The target is a DUF982 domain-containing protein from Brucellaceae: MPFRGNKYQGTYAPEDLRVLQVAYNRCCAVLDRCPTTHEDKEILARAIIRTYVSGAHDPDKIAEIVAKLELARV

The starting binder is a nanobody, numbered sequentially along its chain: QVQLQESGGGLVQAGGSLRLSCAASGTPDDVDMMGWYRQAPGKERELVAGIMSDGGTNYADSVKGRFTISRDNAKNTVYLQMNSLKPEDTAVYYCAVLGVSDSDGLVFAFYWGQGTQVTVSS

All structures and outcomes here are computed predictions, not laboratory measurements.

## F110L

Does F110L, in the binder's CDR3, make predicted binding better or worse? Worse. Phe110 rests against the target's Ala13, Asp16 and Leu17, whereas the leucine variant cannot be placed reliably. Leucine is also hydrophobic, so the ring's size and flat face probably matter. The starting design remains the template.

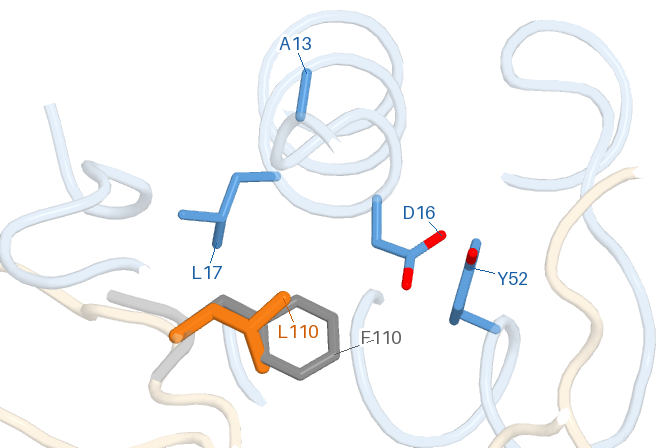
F110L near the target's Ala13, Asp16 and Leu17, with the old side chain gray, the new one orange and target residues blue. Only one of the repeated predictions is pictured each time, with dashes for its possible hydrogen bonds; the text goes by what most predictions agree on, which may be fewer bonds.

## N58Q and F108I

Do N58Q in CDR2 and F108I in CDR3 raise predicted binding? No, they lower it sharply. Asn58 hydrogen-bonds to the backbone of the target's Val53 and touches Ser54. Phe108 nestles among the target's Leu20, Gln21, Tyr24, Ala45, Ile48 and Ile49. The variant's position is uncertain, and either a longer amide or a missing ring could be responsible.

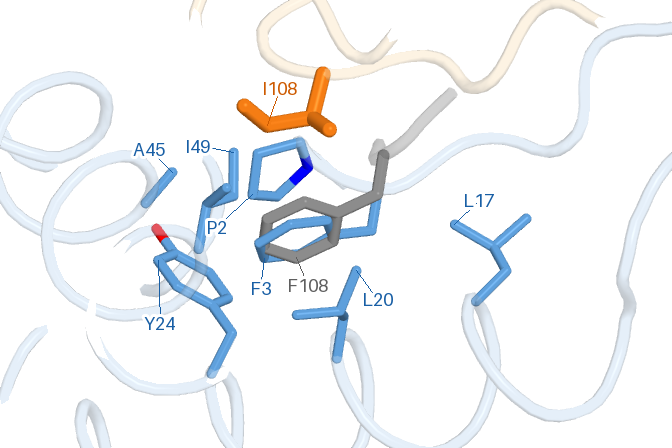
F108I with the target's Leu20, Tyr24, Ala45 and Ile49.

## M52I, G105P and F110G

Is predicted binding preserved with M52I in CDR2 plus G105P and F110G in CDR3? No, it is reduced. Met52 lies against the target's Ile49 and Arg50, while Gly105 has no lasting contact. No dependable complex emerges. Losing the Phe110 ring is a plausible cause, but branching at 52 or a stiffened loop could contribute.

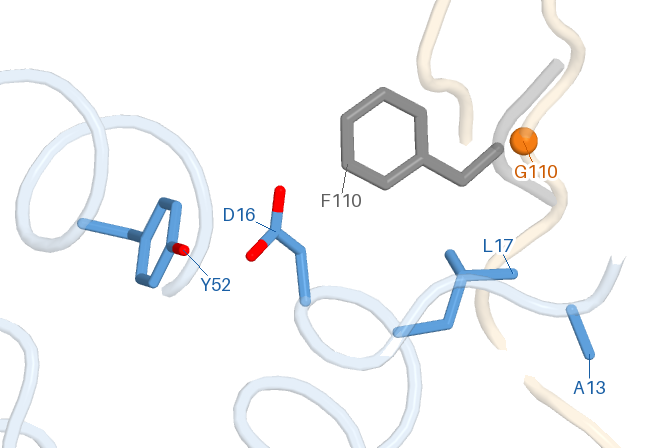
F110G beside the target's Ala13, Asp16 and Leu17.

## L106I

Is the effect of L106I, in CDR3, on predicted affinity positive, negative or null? Essentially null. Both side chains meet the target's Tyr24, Lys41, Glu42 and Ala45, so this surface seems to accept either shape. The binder's Gln1 also picks up the target's Gln9, without evident benefit. The template keeps leucine.

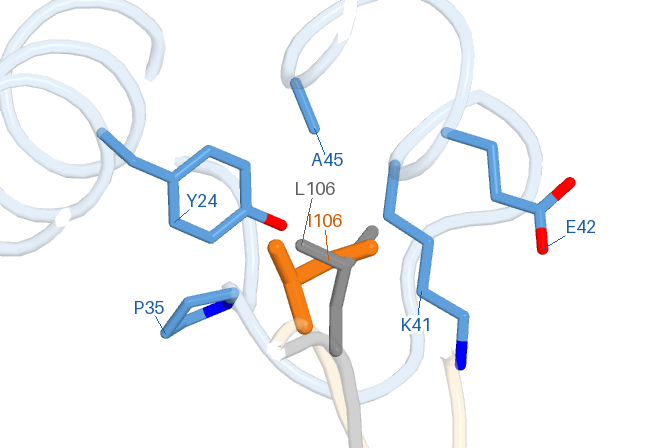
L106I among the target's Tyr24, Lys41, Glu42 and Ala45.

## N58S, D102Y and Y111W

How does N58S, with the CDR3 swaps D102Y and Y111W, alter the modelled interaction? It is diminished. Ser58 keeps the hydrogen bond to the target's Val53 but loses Ser54. Tyr102 leans on the target's Lys41 and Glu42, giving up aspartate's salt bridge to the former and its likely repulsion from the latter. Position 111 moves from grazing the target's Thr11 to touching Gln9, and the binder's Leu106 loses Glu42. No single swap can be blamed.

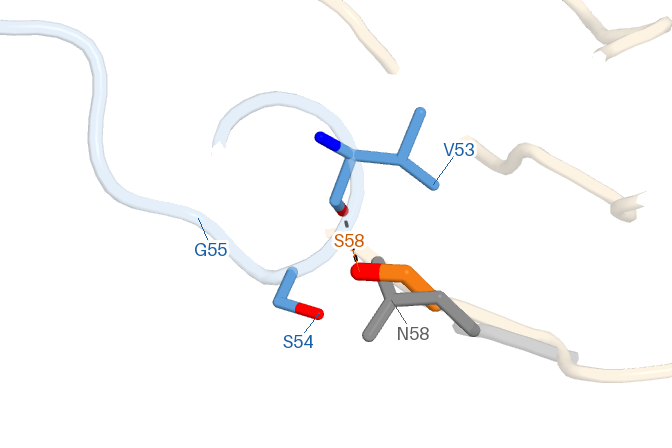
N58S next to the target's Val53 and Ser54.

## M52Q and N58T

Does the variant with the CDR2 swaps M52Q and N58T bind better or worse in the model? Worse, and its placement is unresolved. Glutamine puts a polar group where methionine meets the target's Ile49, and the shorter, branched threonine may fit poorly against the target's Val53 and Ser54. Either could explain the drop.

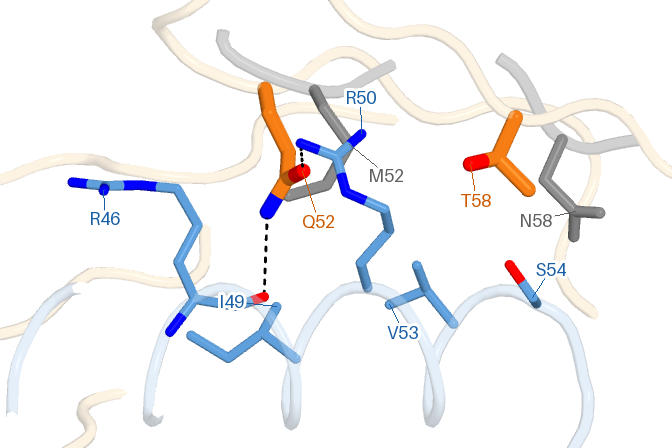
M52Q and N58T near the target's Ile49, Arg50, Val53 and Ser54.

## V107T

Does V107T, in CDR3, raise expected binding? No, it lowers it. Val107 only brushes the target's Gln21. Threonine touches the target's Pro2 instead, and the binder's Trp112 gains Tyr12. These contacts don't explain the loss, though the position may prefer a nonpolar side chain.

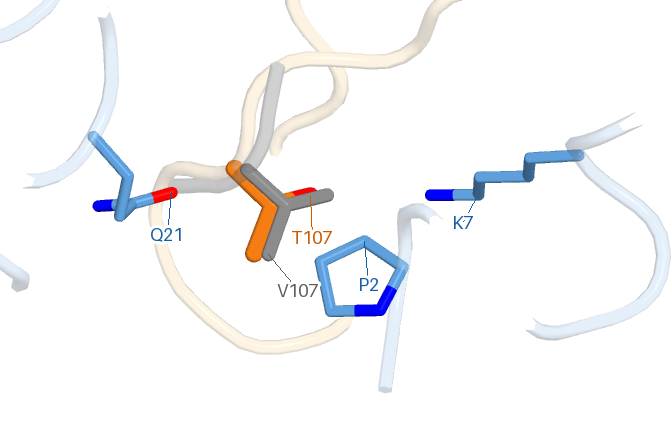
V107T with the target's Pro2, Lys7 and Gln21.

## V100I, L106W and F108H

Is predicted binding preserved with the CDR3 swaps V100I, L106W and F108H? No, it falls steeply, and the model settles on no arrangement. Val100 only skims the target's Ala45 and Ile49. Likelier culprits are tryptophan crowding the site of Leu106 and polar histidine entering the largely hydrophobic pocket of Phe108.

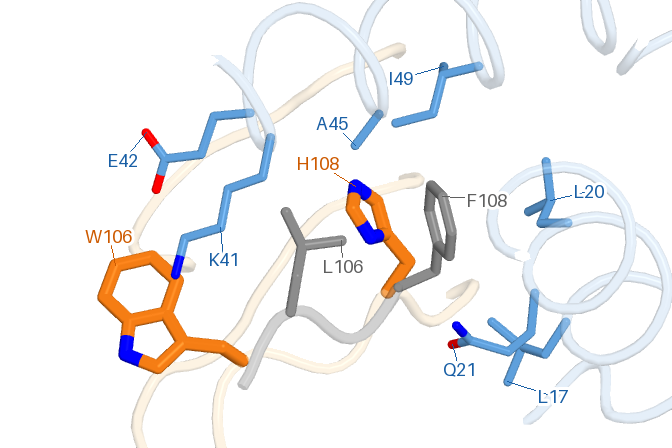
F108H and L106W, laid onto the earlier design's pose, near the target's Leu20, Lys41, Glu42, Ala45 and Ile49.

## F108I

What effect does F108I alone have on predicted affinity? A negative one, with no trustworthy placement. Isoleucine presumably cannot span the pocket between the target's Leu20, Tyr24 and Ile49 as the ring does. The loss is smaller than when N58Q accompanies it, suggesting that Gln58 carries its own cost in that pair.

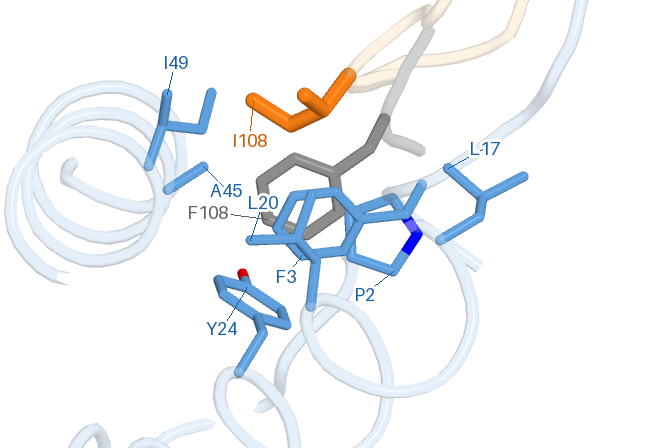
F108I amid the target's Leu20, Tyr24, Ala45 and Ile49.

## D54E and A109G

How do D54E in CDR2 and A109G in CDR3 alter the computed interaction? They weaken it. Glu54 retains aspartate's salt bridge to the target's Arg50, and Gly109, like alanine, just grazes the target's Leu17. The contacts offer no explanation, although both swaps add flexibility, which may be costly.

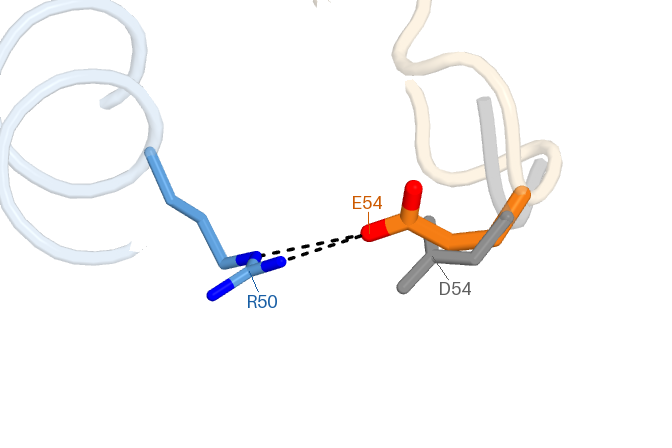
D54E facing the target's Arg50.

## D32E, S101E and V107I

Is predicted binding better or worse with D32E in CDR1 plus S101E and V107I in CDR3? Better. Glu32 still lies against the target's Arg46 and Ile49, but its salt bridge moves from Arg46 to Arg50. Glu101 pairs with the target's Arg4, where serine had no regular partner, and Ile107 reaches the target's Tyr24, Lys41 and Ala45.

The binder also shifts. Its Met52 trades Ile49 for Val53, its Val100 gains Glu42, and its Leu106 leaves Tyr24 and Lys41. Longer acids and extra nonpolar surface plausibly help, but the credit cannot be divided. This variant becomes the template.

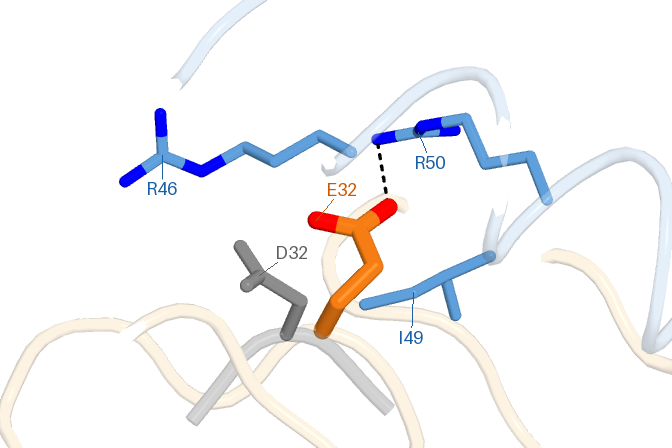
D32E alongside the target's Arg46, Ile49 and Arg50.

## E32K, L98M and F108W

Does E32K, with the CDR3 swaps L98M and F108W, raise predicted binding? No, it lowers it greatly, leaving the binding mode unclear. Lysine brings a positive charge toward the target's Arg46 and Arg50. Methionine changes the shape that Leu98 presents to the target's Leu20 and Ile49, and tryptophan may overfill the adjoining pocket. Any of these could contribute.

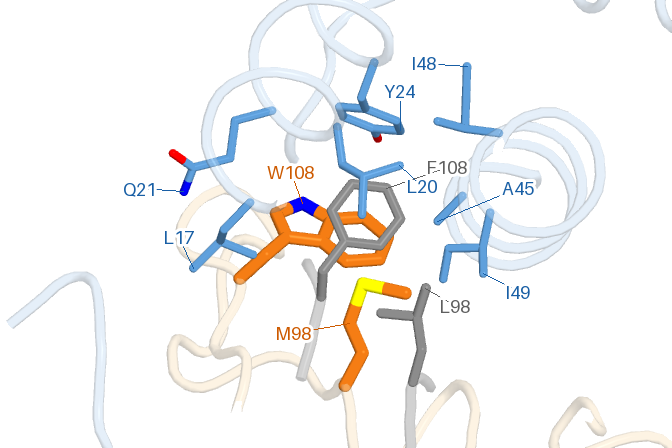
F108W and L98M near the target's Leu20, Tyr24, Ile48 and Ile49.

## D102F

Is expected binding preserved in the D102F variant? Yes, essentially. Phenylalanine replaces the salt bridge to the target's Lys41 with packing against Tyr24, Lys41, Glu42 and Ala45. Meanwhile, the binder's Met52 loses Arg50 and its Ile107 loses Lys41. Gains and losses appear to cancel, and the template keeps aspartate.

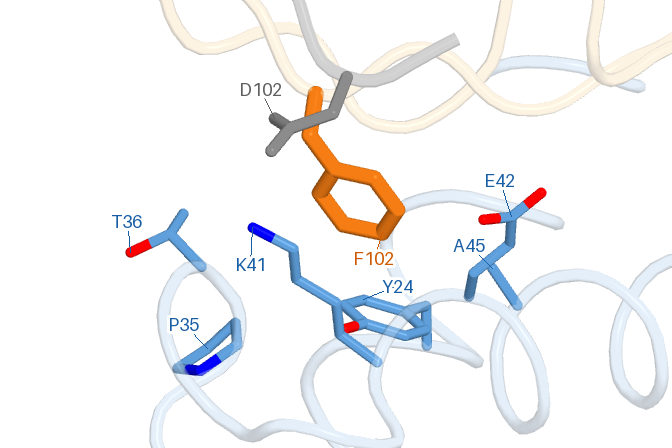
D102F with the target's Tyr24, Lys41, Glu42 and Ala45.

## L98N, F108P and F110L

What effect do L98N, F108P and F110L have on predicted affinity? A strongly negative one, with no credible complex. Together they remove both rings and make Leu98 polar, probably stripping away the hydrophobic cover over the target's Leu17, Leu20 and Ile49. Proline may also distort CDR3.

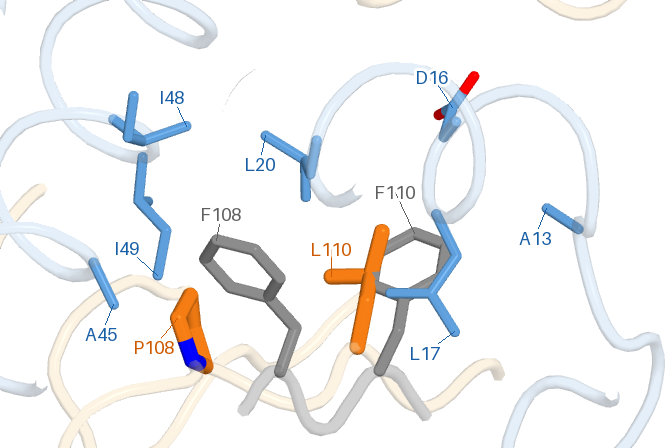
F108P and F110L, laid onto the earlier design's pose, near the target's Leu17, Leu20 and Ile49.

## L106I on the current template

How does L106I alter the modelled interaction now? It enhances it. In this template Leu106 touches the target's Phe3, whereas isoleucine occupies the patch of Tyr24, Lys41, Glu42 and Ala45. Elsewhere, the binder's Arg45 gains Tyr12 and its Phe110 regains Asp16. Its Tyr37 loses a hydrogen bond to Asp16, its Val100 loses Glu42, and its Ile107 loses Tyr24.

The swap may have been neutral earlier because leucine already filled that patch, while here isoleucine recovers it. Ile106 joins the template.

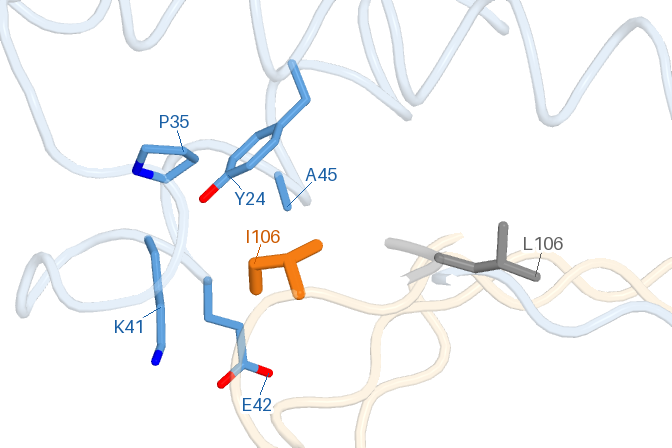
L106I, with the old binder laid onto the new pose, among the target's Tyr24, Lys41, Glu42 and Ala45.

## D30N

Does D30N, in CDR1, make predicted binding better or worse? Neither, it is about the same. Asparagine removes a negative charge near the target's Glu42 and hydrogen-bonds to Glu42 and Arg46, while the binder's Trp112 gains Thr11. Perhaps the relief from repulsion is offset by weaker attraction to Arg46. Asp30 stays.

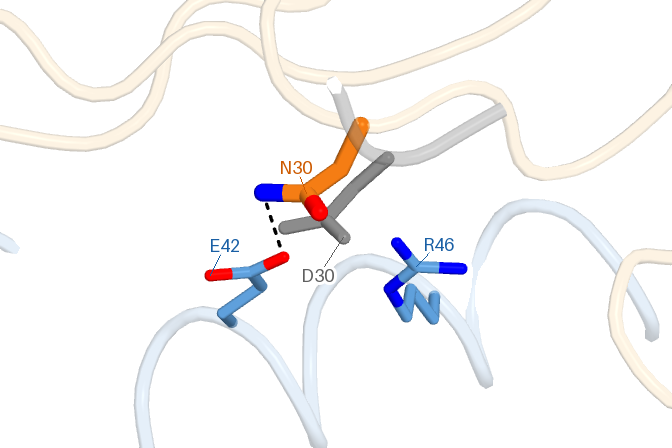
D30N near the target's Glu42 and Arg46.

## E32R, G99D and Y111P

Does E32R, with the CDR3 swaps G99D and Y111P, raise computed binding? No, it lowers it severely, and the binder finds no clear seat. Arginine probably repels the target's Arg46 and Arg50. Aspartate adds charge where Gly99 skims the target's Ile49, and proline removes the ring that here touches the target's Lys7. Their separate costs are unknown.

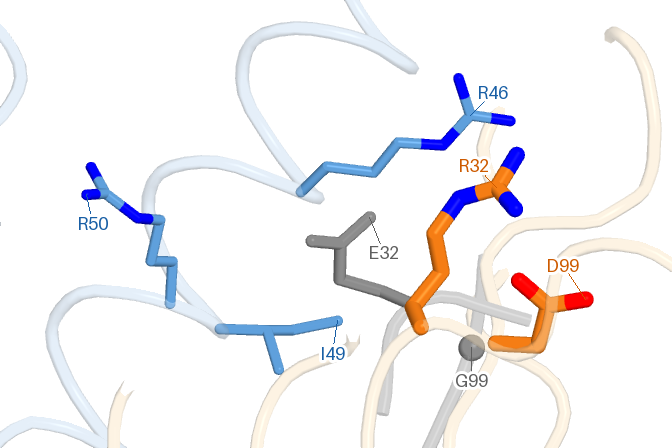
E32R and G99D beside the target's Arg46, Ile49 and Arg50.

## V100I and D102S

Is predicted binding preserved with V100I and D102S? Preserved and improved. Ile100 settles against the target's Ala45 and Ile49, which valine hardly reaches. Ser102 gives up the salt bridge to the target's Lys41 but hydrogen-bonds to Glu42 instead of facing it with a like charge. The binder's Arg45 trades Tyr12 for a salt bridge to Asp16, and its Trp112 gains Thr11. Either swap could drive the gain, and both are kept.

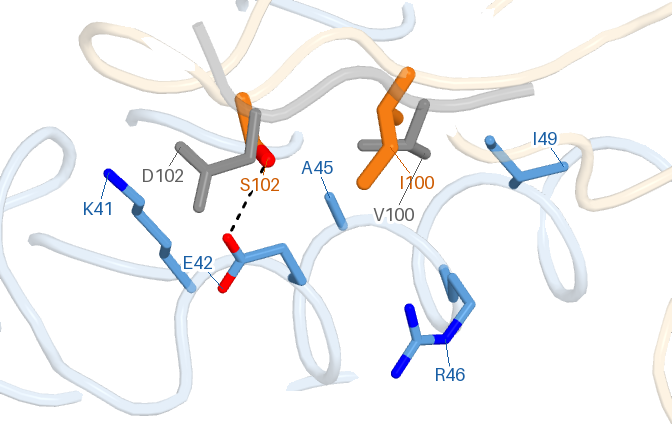
V100I and D102S with the target's Lys41, Glu42, Ala45 and Ile49.

## What the target wants

The best design overall carries D32E, V100I, S101E, D102S, L106I and V107I: QVQLQESGGGLVQAGGSLRLSCAASGTPDDVEMMGWYRQAPGKERELVAGIMSDGGTNYADSVKGRFTISRDNAKNTVYLQMNSLKPEDTAVYYCAVLGIESSDGIIFAFYWGQGTQVTVSS

It is predicted to bind far better than the starting design, with moderate confidence in the modelled interface.

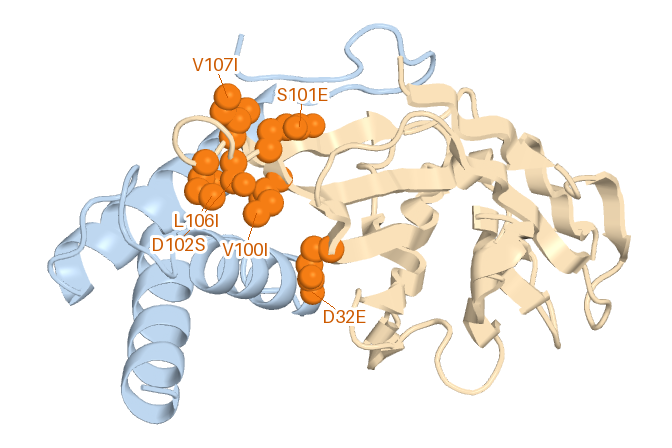
The final complex, with the target pale blue, the binder pale orange and the side chains that differ from the start as orange spheres.

The predictions favor a hydrophobic CDR3 centered on phenylalanine at 108, in the pocket lined by the target's Leu20, Tyr24, Ala45, Ile48 and Ile49. Leu98 and Ile100 extend that packing, Phe110 covers the target's Asp16 and Leu17, and Ile106 fills the patch by the target's Tyr24 and Lys41. At the edge, the binder's Met33, Leu47, Met52 and Asn58 gather around the target's Val53.

Around this core, the model favors complementary charges: the binder's Asp30 and Glu32 facing Arg46 and Arg50, and its Arg45 facing Asp16. Position 102 needs no acid, and serine there suits the target's Glu42. Glu101 and Ile107 arrive in an improved variant but are not among the final interface's main contacts, so their own value is uncertain.

The predictions argue most directly against isoleucine at 108, leucine at 110 and threonine at 107, each unfavorable alone. Positive charge at 32, other replacements for either phenylalanine, and changes at 52 or 58 also look risky, though these appear only in combination with other swaps.